Target, a YdhG-like domain-containing protein from Sphaerotilaceae: MRHLVRSSALVATYFDTLPPAQADIARALQRAVLAAAPDLDQVVKWGNLTFLHDGRHLLAISAHKAHVNLQVFCGAELAGGFPQLDGVGKGMRQLKQRQGQAVDDDLIARLVQACLALKTQSEH

Starting minibinder: QSLGERIADSLVDNFPEILREYFPAADLDDPAVRREFRRDFRAAARAGRGPEEFLSDEEYERILASQ

All structures and binding effects described here were predicted by computation, and none was measured experimentally.

## Mutant 1: A47E

A47E, in binder helix 3, left predicted binding essentially unchanged. Neither this mutant nor the starting design could be placed reliably on the target, and the starting design remained the baseline.

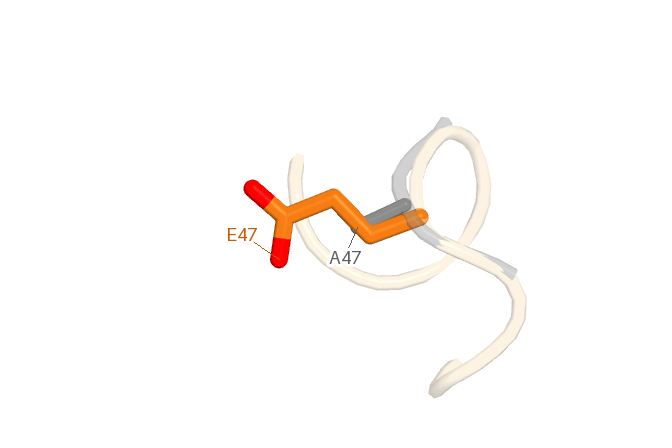
A47E, with the old binder overlaid on the new pose (old side chain gray, new orange); target residues, blue in close-ups, are too distant to appear. The close-ups each come from a single predicted structure, whose polar contacts are dashed; the description keeps to bonds found in a majority of the models.

## Mutant 2: A26S and D40P

Combining A26S in a loop with D40P in helix 3 was predicted to be damaging. The binding mode stayed uncertain, so contacts offered no explanation, although proline may have disturbed the helix.

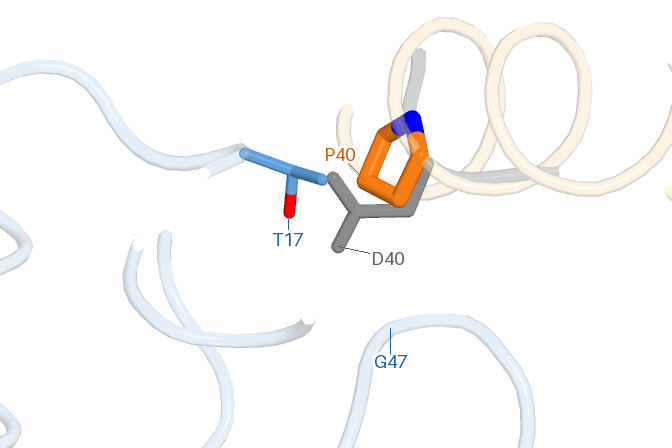
D40P near target Thr17 and Gly47, with the old binder overlaid on the new pose.

## Mutant 3: A25K and E59Q

With A25K in a loop and E59Q in helix 4, the modelled interface improved. A defined binding mode emerged, in which binder Lys25 lay against target Leu18 and Gly47, while Gln59 made no consistent contact. The long lysine side chain plausibly reached surface that alanine could not, but neither substitution was tested alone. Both entered the baseline.

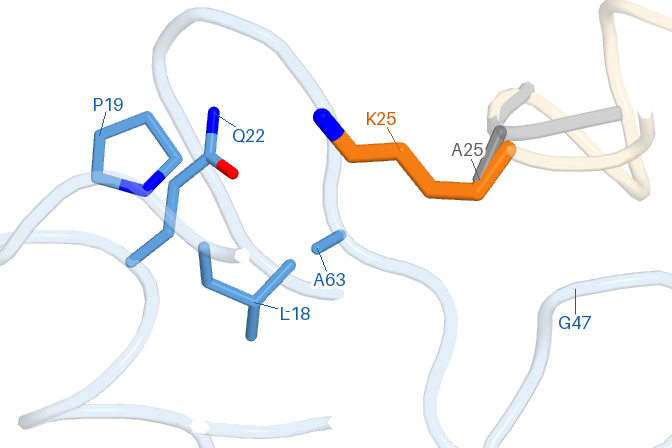
A25K with target Leu18, Pro19, Gln22, Gly47 and Ala63.

## Mutant 4: F23Y and P24H

The adjacent loop substitutions F23Y and P24H greatly reduced predicted binding. In the baseline, binder Phe23 rested on target Trp46, and Pro24 on target Ser62 and His64; the mutant had no reliable placement. Burial of a hydroxyl or loss of proline's rigidity could have been responsible.

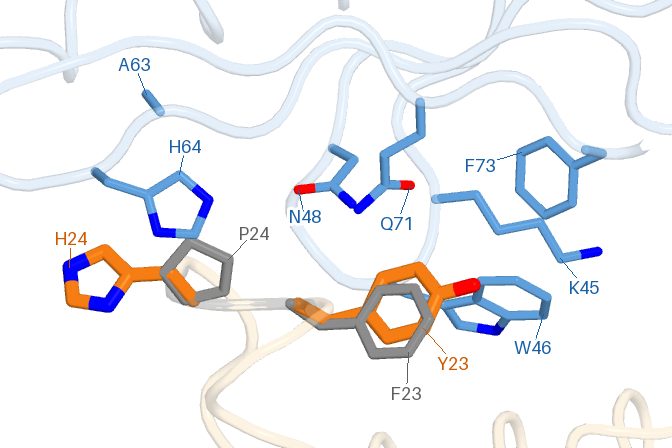
F23Y and P24H overlaid on the earlier pose, near target Trp46, Asn48, Ala63 and His64.

## Mutant 5: F37V and E53P

The modelled interface deteriorated sharply with F37V in helix 3 and E53P in a loop. Binder Phe37 had contacted target Trp46, and the Glu53 backbone had hydrogen-bonded to that of target Lys90, Gly91 and Met92. No clear binding mode survived. Proline lacks an amide hydrogen and may have broken this pairing, though the smaller valine could also have contributed.

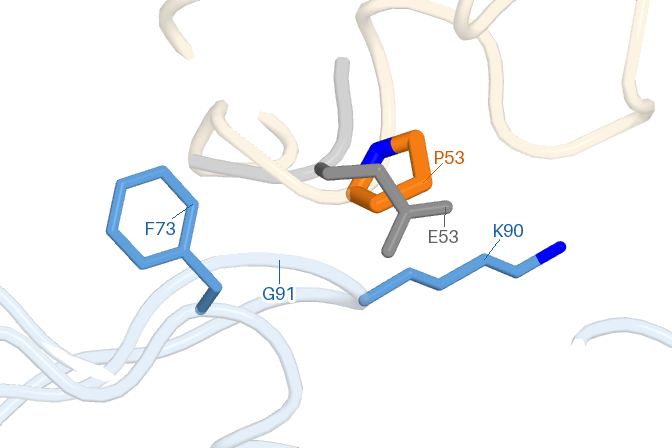
E53P with target Phe73, Lys90 and Gly91.

## Mutant 6: F37Y

On its own, F37Y was predicted to be highly damaging. Binder Phe37 had packed against target Trp46, whereas the tyrosine mutant could not be positioned with confidence. Since only a hydroxyl was added, the site probably lacked room or a polar partner for it.

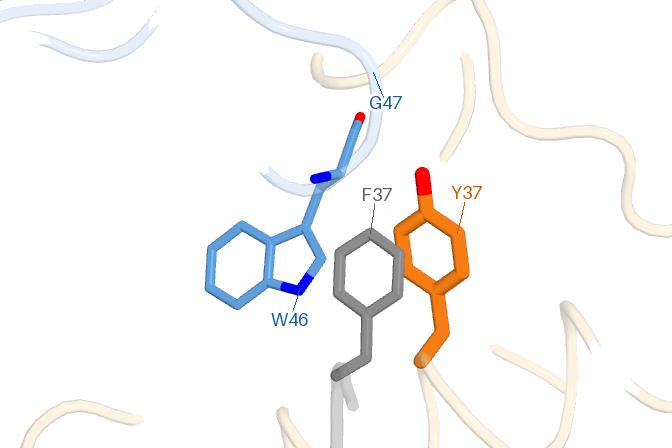
F37Y with target Trp46 and Gly47.

## Mutant 7: Y22E

Predicted binding was strongly reduced by Y22E in helix 2. Binder Tyr22 had touched target Met92 while its backbone hydrogen-bonded to target Asn48 and Gln71. With glutamate, the binding mode became uncertain, suggesting that a charged side chain could not replace a ring beside the nonpolar methionine.

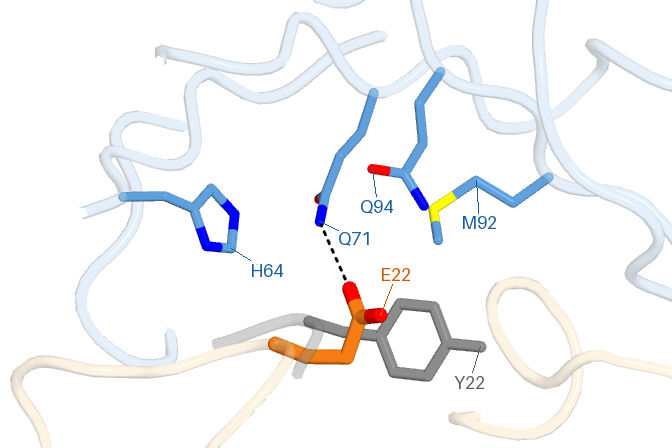
Y22E with target His64, Gln71, Met92 and Gln94.

## Mutant 8: D40M and L55Y

Together, D40M in helix 3 and L55Y in a loop were predicted to be severely damaging, and left no dependable pose. Binder Asp40 had formed a salt bridge with target Lys45 and had both hydrogen-bonded to and packed against target Trp46. Leu55 had only grazed target Val88, Gly89 and Lys90. Loss of the carboxylate seemed the likelier cause, but was not isolated.

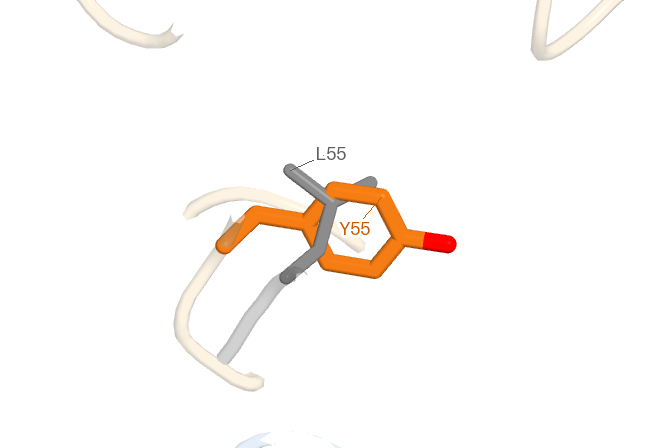
L55Y overlaid on the earlier pose, with no target residue near enough to draw.

## Mutant 9: F23M and F37W

Pairing F23M with F37W made the modelled interface deteriorate greatly. Both binder phenylalanines had leaned on target Trp46, and without them the complex was poorly defined. Methionine and tryptophan are also hydrophobic, so shape probably mattered at one or both positions.

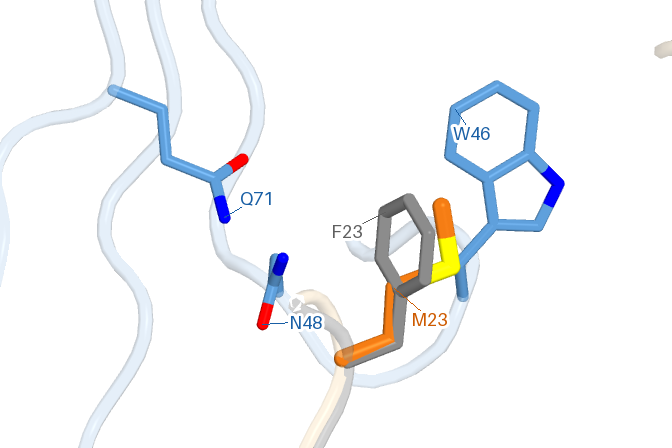
F23M overlaid on the earlier pose, with target Trp46, Asn48 and Gln71.

## Mutant 10: K25R and E36P

K25R, combined with E36P in helix 3, reduced predicted binding. Binder Arg25 kept lysine's contacts with target Leu18 and Gly47 and added a hydrogen bond to the target Thr17 backbone. However, Pro36 lost glutamate's marginal contact with target Lys45 and Trp46, and binder Glu53 lost its backbone hydrogen bond to target Lys90. Helix distortion by proline may have outweighed the added bond.

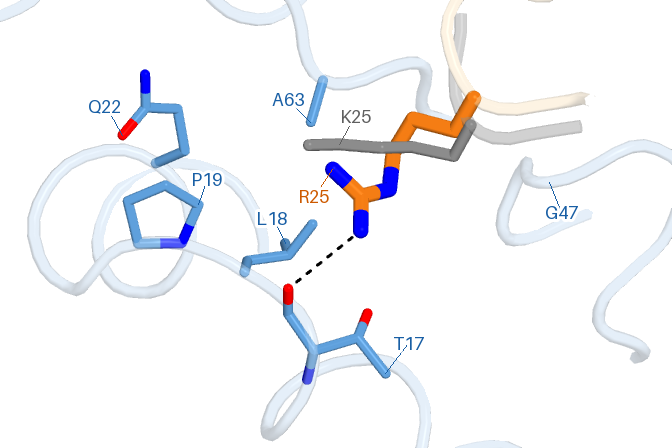
K25R with target Thr17, Leu18, Pro19, Gln22, Gly47 and Ala63.

## Mutant 11: Y22F

Y22F was predicted to be highly advantageous and joined the baseline. Binder Phe22 retained the backbone hydrogen bonds to target Asn48 and Gln71 and the contact with Met92, and also reached target Gln94. Taken with Y22E, this suggested that the site preferred a nonpolar ring, perhaps because tyrosine's hydroxyl was costly to bury.

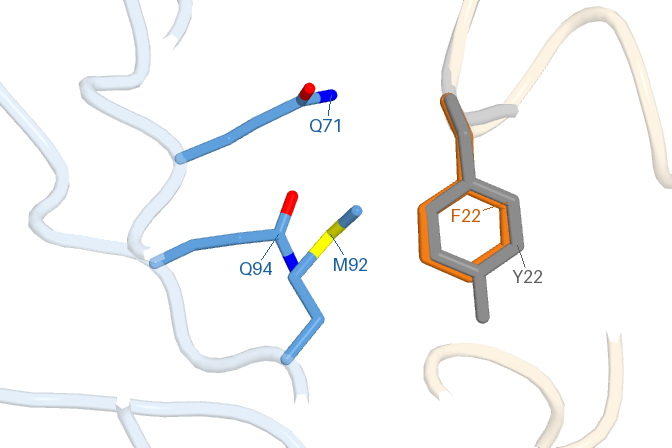
Y22F with target Gln71, Met92 and Gln94.

## Mutant 12: K25M and D40G

Predicted binding fell steeply with K25M and D40G, and the binder's placement became unreliable. Binder Lys25 had contacted target Leu18, Gly47 and Ala63, while Asp40 had engaged target Lys45 and Trp46. Glycine removed the carboxylate and may have loosened helix 3, although a cost from losing lysine could not be excluded.

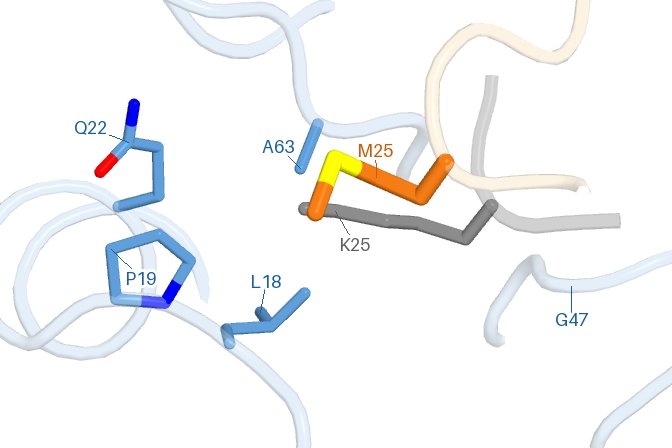
K25M with target Leu18, Pro19, Gln22, Gly47 and Ala63.

## Mutant 13: F41L

F41L in helix 3 caused a large deterioration of the modelled interface. Leucine still contacted target Trp46, as phenylalanine had, but binder Lys25 lost contact with target Leu18, and binder Arg49 came close to the like-charged target Arg56. The smaller side chain may have shifted how this binder sat on the target.

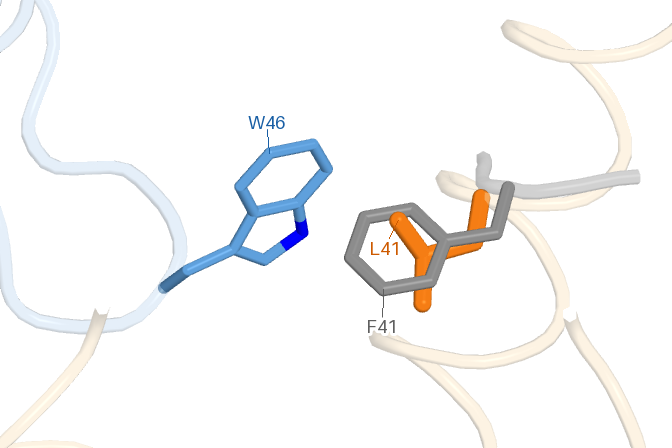
F41L with target Trp46.

## Mutant 14: E53W and D57E

Predicted binding was improved by E53W in a loop together with D57E in helix 4. Binder Trp53 preserved the backbone pairing with target Lys90, Gly91 and Met92. It also packed against those residues and target Phe73, and hydrogen-bonded to the Phe73 backbone. Binder residue 57 had no persistent contact before or after, so the indole was the probable, though unproven, source of the gain. Both substitutions were carried forward.

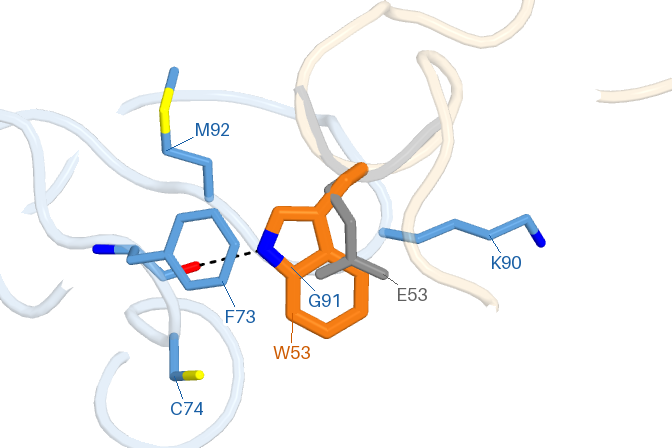
E53W with target Phe73, Cys74, Lys90, Gly91 and Met92.

## Mutant 15: W53Y and F54A

The loop pair W53Y and F54A was predicted to be very damaging. Binder Trp53 had spanned target Phe73 and the Lys90–Met92 loop, with Phe54 also resting on target Met92; the mutant had no well-defined pose. Shrinking both side chains likely removed too much packing surface, but their effects could not be separated.

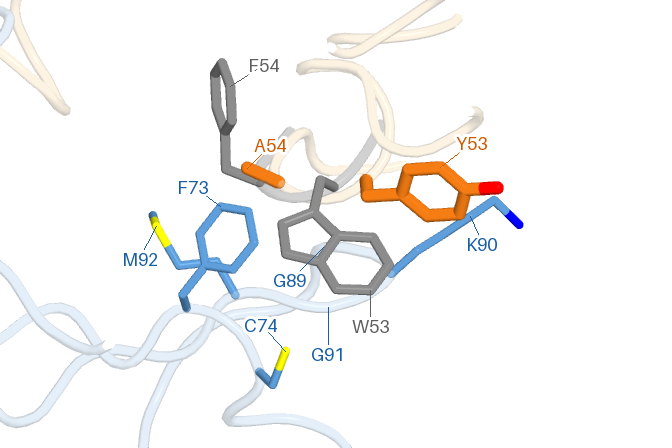
W53Y and F54A overlaid on the earlier pose, near target Phe73, Lys90, Gly91 and Met92.

## Mutant 16: F37I and F41L

F37I with F41L was predicted to be tolerated, and the baseline was kept. Both new side chains maintained contact with target Trp46, while binder Ala26 gained contact with target Trp46 and binder Ser56 with target Val88. The contrast with F41L alone might reflect repacking around Ile37 or support from the newer baseline, which carried Trp53 and Glu57.

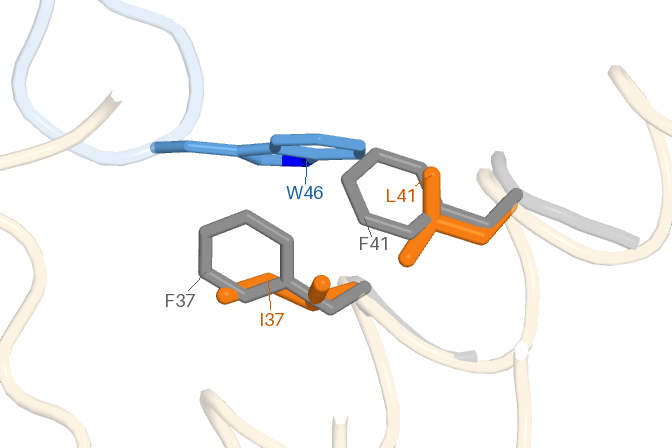
F37I and F41L with target Trp46.

## Mutant 17: F23E

F23E drastically reduced predicted binding. It removed the binder ring that had lain against target Trp46, and no convincing pose remained. A carboxylate was presumably ill suited to this hydrophobic cluster.

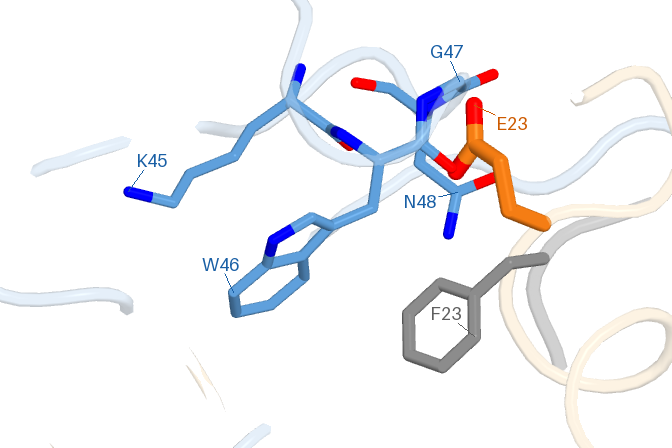
F23E overlaid on the earlier pose, with target Lys45, Trp46, Gly47 and Asn48.

## Final design and target preferences

The best design overall was mutant 14: QSLGERIADSLVDNFPEILREFFPKADLDDPAVRREFRRDFRAAARAGRGPEWFLSEEQYERILASQ

It carried Y22F, A25K, E53W, D57E and E59Q. Its predicted binding was greatly improved over the start, and its interface was modelled with confidence.

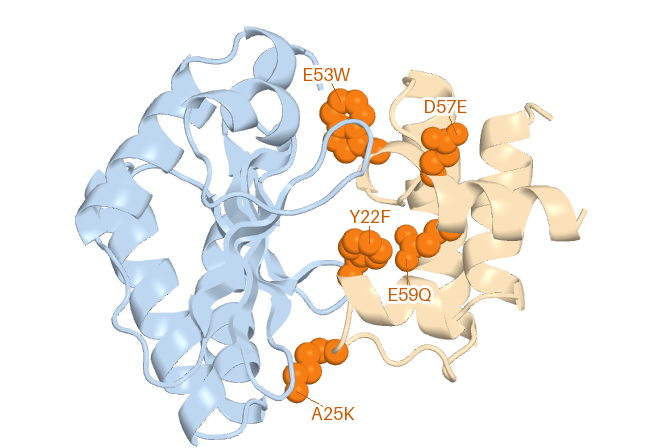
The final complex, with the target pale blue, the binder pale orange and side chains that differ from the start as orange spheres.

The predictions favored a hydrophobic cluster around target Trp46, supplied by binder Phe23, Phe37 and Phe41. Beside it, the carboxylate of binder Asp40 paired with target Lys45 and hydrogen-bonded to Trp46. Isoleucine at 37 with leucine at 41 was tolerated in the final background, so aromatic rings were not always required there.

Around target Met92, the models favored large, mostly nonpolar binder rings: Phe22, Trp53 and Phe54. Backbone hydrogen bonds accompanied this packing, linking binder Phe22 to target Asn48 and Gln71, and binder Glu52 and Trp53 to the target Lys90–Met92 loop. Binder Trp53 and Arg49 covered target Phe73. Elsewhere, the compact binder Pro24 fitted against target Ser62–His64, and the long Lys25 lay along target Leu18, Gly47 and Ala63 while hydrogen-bonding to target Gln22.

The predictions disfavored negative charge at binder positions 22 and 23, and a ring hydroxyl at 22 or 37. Less directly, because the evidence came from paired substitutions, they also argued against replacing Asp40, shrinking Trp53 and Phe54, or placing proline in helix 3 or at position 53.